User: What is the target, and where does the binder sit?

Expert: The target is a Pseudidiomarina protein containing a GspL cytoplasmic actin-ATPase-like domain, and the sequence may cover just one domain. The site spans helices, strands and the C-terminal tail. Structures and binding effects here are computed predictions, with no experimental measurements behind them.

User: The target sequence is: MIDFTAPDTQAAPVILVRTWPNQDWLQRWLVPNTTLILSEQALLDVVAKPELVEQLPVTPYALHAELKLLDIEELPATIIQLGTARWVEMTLEASSYIVWDETSDV

The starting 74-residue minibinder is: SELKEIVLRPAQESPEFQVKNKRIARGMLRGFRKEYGDGASEKADIAFFLAVHRFWNKAMEAFMKQAAKELANQ

Co-folded model of the target and the binder:
């Protein structure tokens, strides 16, 4: 039995970033216990330059399906991989699911 | 871009946006689990990813267009 009866307090947000976040952005957007998912260009950047992971104040996540679609074979071991079903579960459990893309028209 | 953040974060965090879209996403997950249980192949996982990714992109795109109109009217 899956118990999604919402408690009065919700978990922290889940934020998916498509571009690599700078330090000022991280300070403004990450509240305690935020889940950070690296996607698209942010994911490609950390694959190309693994030491970027050290800039993040939390352990980042990545989507296994996206790694396969991007043909990524080597991902820094500190990055936690998620299956799609787990990703959706986490978005449902979060206080908010947010997608951030610095290049967005908005 | 800080002005963009000030508008976009409250918009995406709105209960109306979150509740509406989470209800749809919950239905997608329920359907996936009914079809594949906990034993989905990698191909099924990738197909599900593409569907969920497309859904959220469209939801965010529509919402961000409304937010941009509000920003332009300041």
């Amino acid at each position: 039995m899956i118990d999604f009866t919402a408690p009065d307090t919700q978990a922290a947000p889940v934020i998916l970033v498509r571009t690599w976040p700078n330090q000022d952005w991280l300070q403004r957007w990450l509240v305690p216990n935020t889940t950070l998912i690296l996607s698209e260009q942010a994911l490609l950047d950390v694959v190309a330059k693994p030491e970027l992971v050290e800039q993040l104040p939390v352990t980042p996540y990545a989507l296994h399906a996206e790694l396969k679609l991007l043909d990524i074979e080597e991902l820094p071991a500190t990055i936690i991989q998620l299956g799609t079903a787990r990703w959706v579960e986490m978005t449902l459990e979060a206080s908010s699911y947010i997608v951030w893309d610095e290049t967005s028209d908005v | 871009s800080e002005l963009k953040e000030i508008v976009l974060r409250p918009a995406q965090e709105s209960p109306e946006f979150q509740v509406k879209n989470k209800r749809i996403a919950r239905g997608m997950l329920r359907g996936f689990r009914k079809e594949y249980g906990d034993g989905a192949s990698e191909k099924a996982d990738i197909a599900f990813f593409l569907a969920v990714h497309r859904f959220w992109n469209k939801a965010m795109e529509a919402f961000m267009k409304q937010a941009a109109k509000e920003l332009a009217n300041q």

Each variant is compared with the reference, the best design so far. After L29K, does the binder attach better?

Expert: No, it is predicted to attach less well. In helix 2, L29 rests against target A85, V88 and E89. Lysine gives up A85 and pairs with E89, which loses its salt bridge to binder R33. It probably sacrifices nonpolar contact just to exchange one ion pair for another.

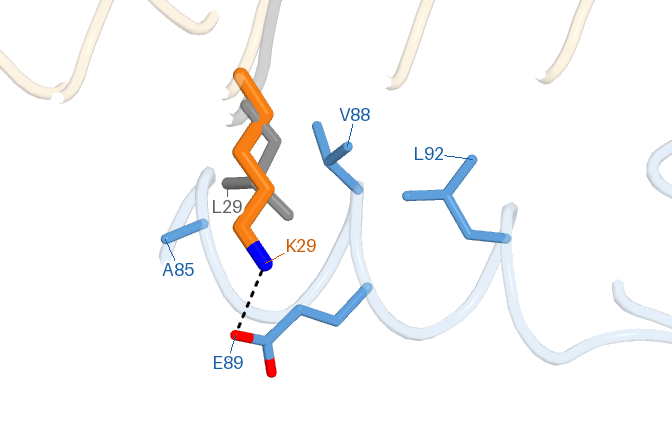
L29K beside target A85, V88 and E89, with the old side chain gray, the new one orange and target residues blue. Here and below, any dashes link polar atoms that lie close in one sampled model; some don't hold up in repeat predictions, and the text doesn't count them.

User: Would D45F hurt binding?

Expert: Yes, it is predicted to hurt badly. In helix 3, D45 hydrogen-bonds to the side chain and backbone of target T84. With phenylalanine, the binder cannot be placed reliably, perhaps because a bulky ring cannot replace a small polar partner.

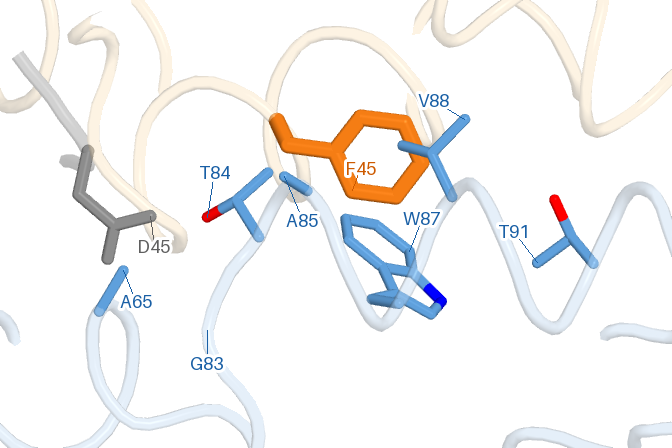
D45F laid onto the reference pose, near target T84, A85 and W87.

User: Is M64L going to bind worse?

Expert: No, about equally in the model. Neither side chain holds a steady target contact, which may explain the tolerance.

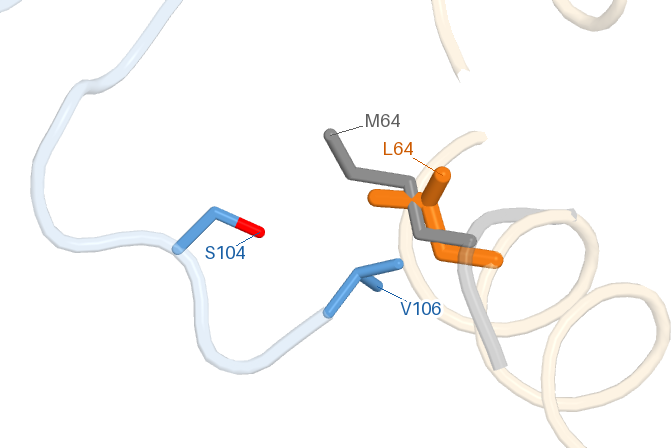
M64L near target S104 and V106.

User: Would R9V/N57H be a stronger or weaker candidate?

Expert: Neither; it is predicted to be equivalent. Valine trades arginine's hydrogen bonds to the target backbone at R28 and W29 for nonpolar contact with I98 and W100. Histidine loses asparagine's hydrogen bond to target R18. Gains and losses may cancel.

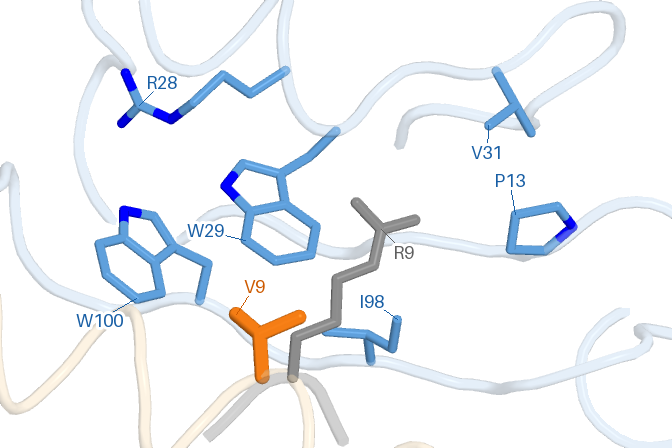
R9V near target R28, W29, I98 and W100.

User: Does the binder attach better after K22N/F48Y?

Expert: No, computed binding is weaker. K22 lies against target L92 and hydrogen-bonds to the A94 backbone, whereas the shorter asparagine only grazes A94. Tyrosine keeps the ring's contacts with target T84 and V88 and adds A85. The binder also shifts, and neither substitution can be blamed alone.

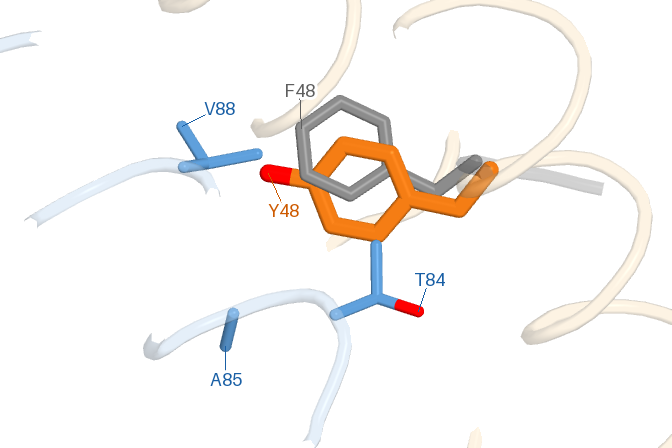
F48Y beside target T84, A85 and V88.

User: Would K4I hurt how the binder sticks?

Expert: No, no real effect is expected. In helix 1, K4 touches target W100 and V106 and hydrogen-bonds to the backbone of E102 and S104. Isoleucine keeps none of this, suggesting that this hold on the tail contributes little.

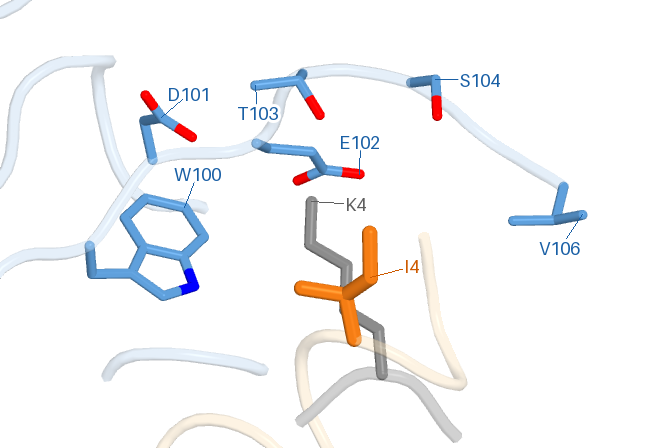
K4I near target W100, E102, S104 and V106.

User: Is K4I/R9K going to bind worse?

Expert: No, predicted binding is about equal. Position 4 again releases the tail, while K9 keeps target W29, adds I98 and drops arginine's bonds to the backbone. Those bonds again look dispensable.

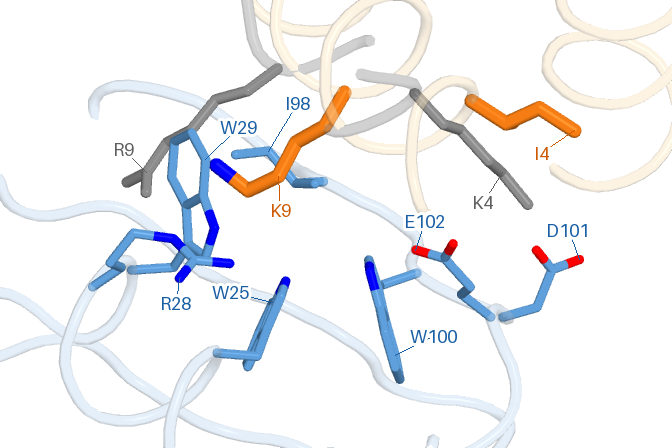
K4I/R9K near target R28, W29, I98 and W100.

User: Would N57I make a stronger or weaker candidate?

Expert: Stronger, by prediction, and it becomes the reference. In helix 3, asparagine's hydrogen bond to target R18 gives way to isoleucine packing against that residue. Arginine's carbon chain can accept a nonpolar neighbor, which may be worth more than a hydrogen bond competing with water. Elsewhere, binder L8 gains target W29 and I98, while binder Q12 loses its bond to the target backbone.

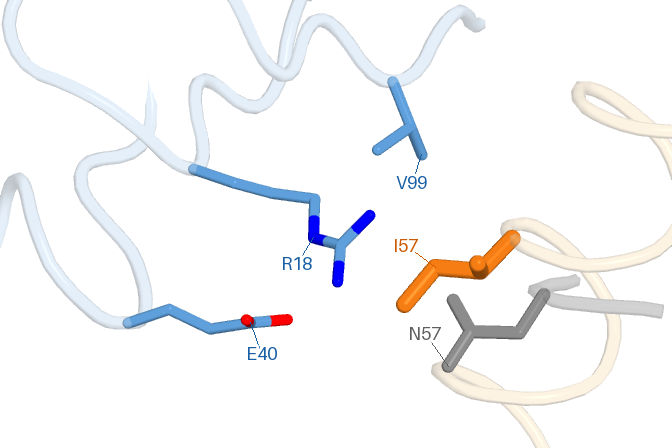
N57I near target R18, E40 and V99.

User: With I57 retained, does R9E/Q12W improve attachment?

Expert: No, modelled binding is about as before. Position 9 still touches target W29 despite the charge reversal. Tryptophan keeps glutamine's contacts with target W29 and I98, leaves S96 and reaches P13 and I15, without evident benefit to the pair.

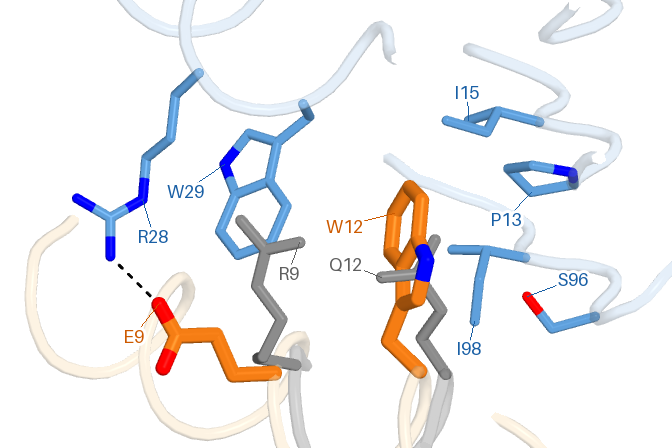
R9E/Q12W near target P13, I15, W29 and I98.

User: Would E5A/A25L hurt?

Expert: Yes, it is predicted to weaken binding. Alanine removes E5's salt bridge to target R28 and hydrogen bond to W29. Leucine, like A25 before it, only brushes target V88 and L92, and now T91 too. The binder shifts; lost polar contacts, added bulk or both could be responsible.

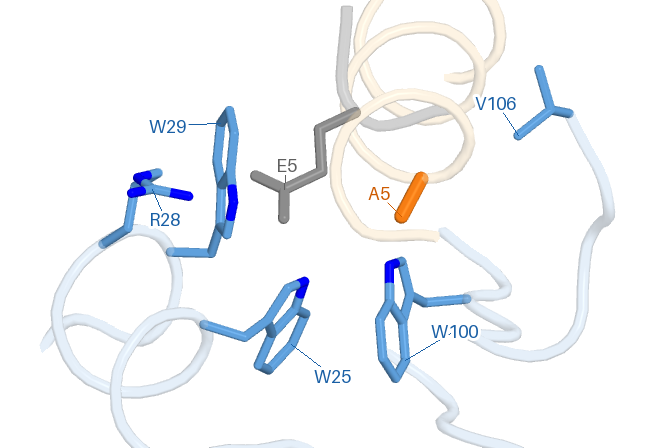
E5A near target R28, W29 and W100.

User: Is Q12V/F49M going to bind worse?

Expert: No, about equally, the prediction says. V12 retains target W29 and I98, though not S96. Methionine meets the same target residues as F49, namely L63, A65, E66 and W87, so a flexible hydrophobic chain apparently can stand in for the ring.

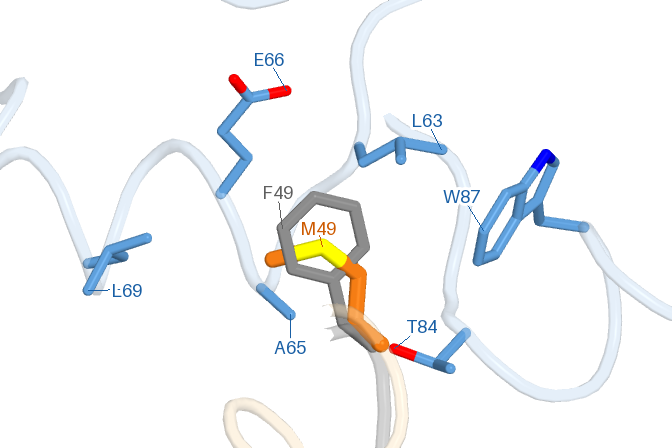
F49M beside target L63, A65, E66 and W87.

User: Would L8K/R9E be stronger or weaker?

Expert: Neither; computed binding is equivalent. Lysine abandons L8's contacts with target W29, I98 and W100, while position 9 stays against W29. Binder Q12 and E13 regain contacts with target V99 and I98, respectively, possibly compensating.

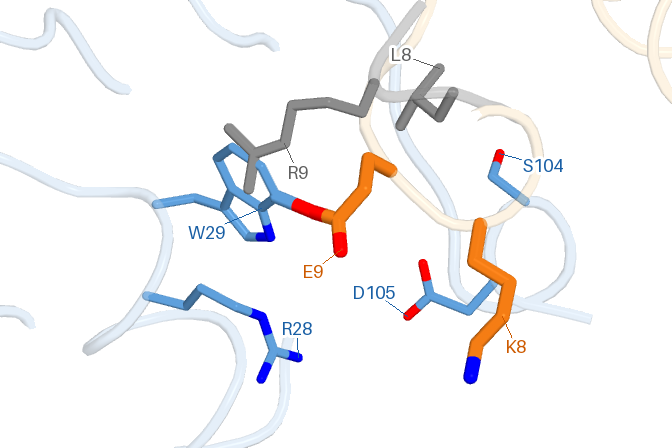
L8K/R9E near target R28, W29 and S104, with the old binder laid onto the new pose.

User: Does the binder attach better after A25N/I57N?

Expert: No, it is expected to attach less well. Position 25 still only skims target V88 and L92, while position 57 returns from packing against target R18 to hydrogen bonding. Undoing the earlier gain is a plausible cause, though A25N may contribute.

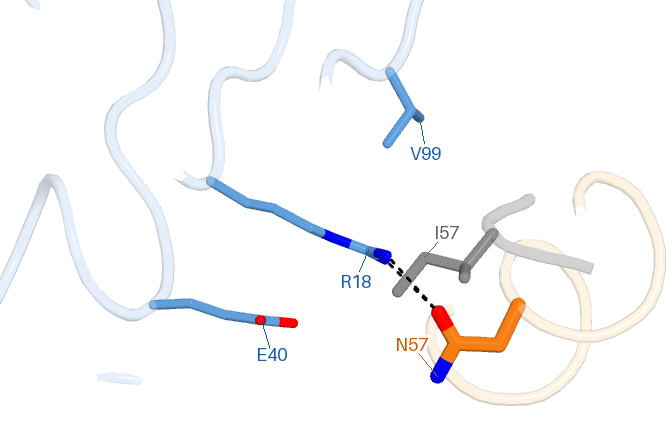
I57N near target R18, E40 and V99.

User: Would P10L/E70D hurt binding?

Expert: No, it is actually predicted to help, and this variant becomes the reference. Neither position has a lasting target contact before or after. Binder M64 gains target V106, and binder K4 swaps a salt bridge with target D101 for a bond to the E102 backbone. These changes do not clearly explain the gain. Replacing proline might steady helix 1, but the two substitutions are not tested separately.

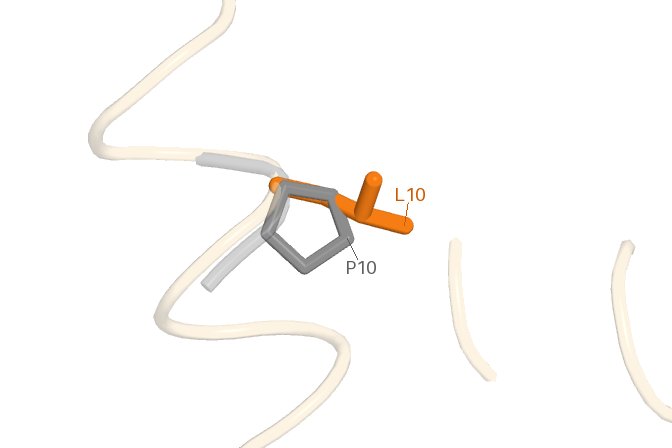
P10L, with no target residue close enough to draw.

User: Against that reference, is I6R/F55Y going to bind worse?

Expert: No, about equally in the model. Neither position engages the target steadily in either form, which probably leaves room for more polar side chains.

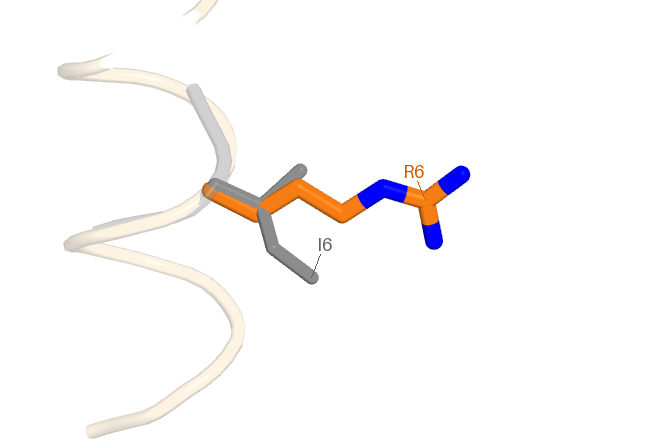
I6R, with no target residue near enough to show.

User: Would E5N be a stronger or weaker candidate?

Expert: Neither; predicted binding is similar. Asparagine loses the salt bridge to target R28 but still touches it and keeps the hydrogen bond to W29. Binder E2 now pairs with that arginine, perhaps covering the loss.

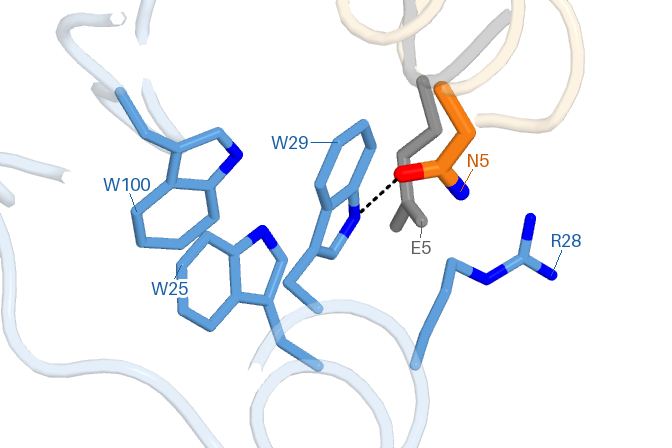
E5N near target R28, W29 and W100.

User: Does R33Q make the binder attach better?

Expert: No, it is expected to attach about as before. Arginine's salt bridge to target E89 gives way to glancing contact with A85 and E89. That bridge seems expendable, suggesting that L29K's setback comes more from replacing the leucine.

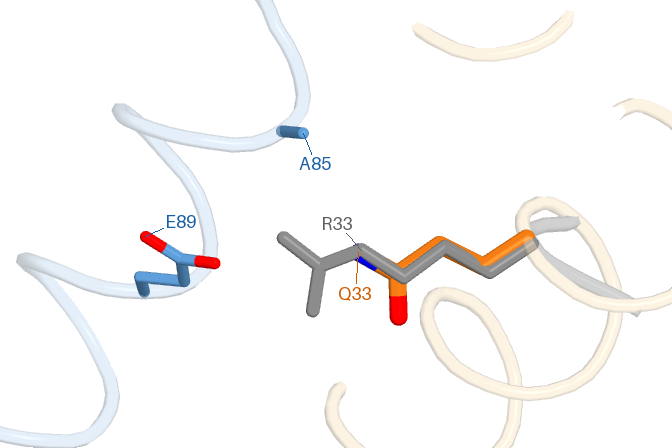
R33Q near target A85 and E89.

User: Which design is best overall?

Expert: The one carrying P10L/N57I/E70D. It is predicted to bind far better than the start, with a confidently modelled interface.

Its sequence is: SELKEIVLRLAQESPEFQVKNKRIARGMLRGFRKEYGDGASEKADIAFFLAVHRFWIKAMEAFMKQAAKDLANQ

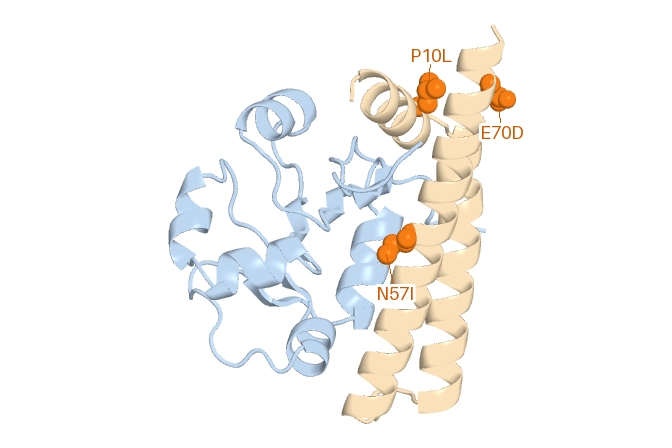
The final complex, with the target pale blue, the binder pale orange and the P10L/N57I/E70D side chains as orange spheres.

User: What does this target want from a binder?

Expert: The predictions favor a nonpolar face with a few polar anchors. That means isoleucine at binder position 57 against target R18, leucine at 29 against target A85 and V88, phenylalanine or methionine at 49 beside target W87, and aspartate at 45 bonding to target T84. Binder I46, V52, W56 and M60 extend the nonpolar face, though they are never varied. Away from the interface, binder L10 and D70 are favored as a pair.

Binder positions 4, 8, 9, 12 and 33 tolerate the substitutions tried, and position 5 accepts glutamate or asparagine, both bonding to target W29. The predictions disfavor phenylalanine at 45 most of all, along with lysine at 29 and the combinations K22N/F48Y, E5A/A25L and A25N/I57N.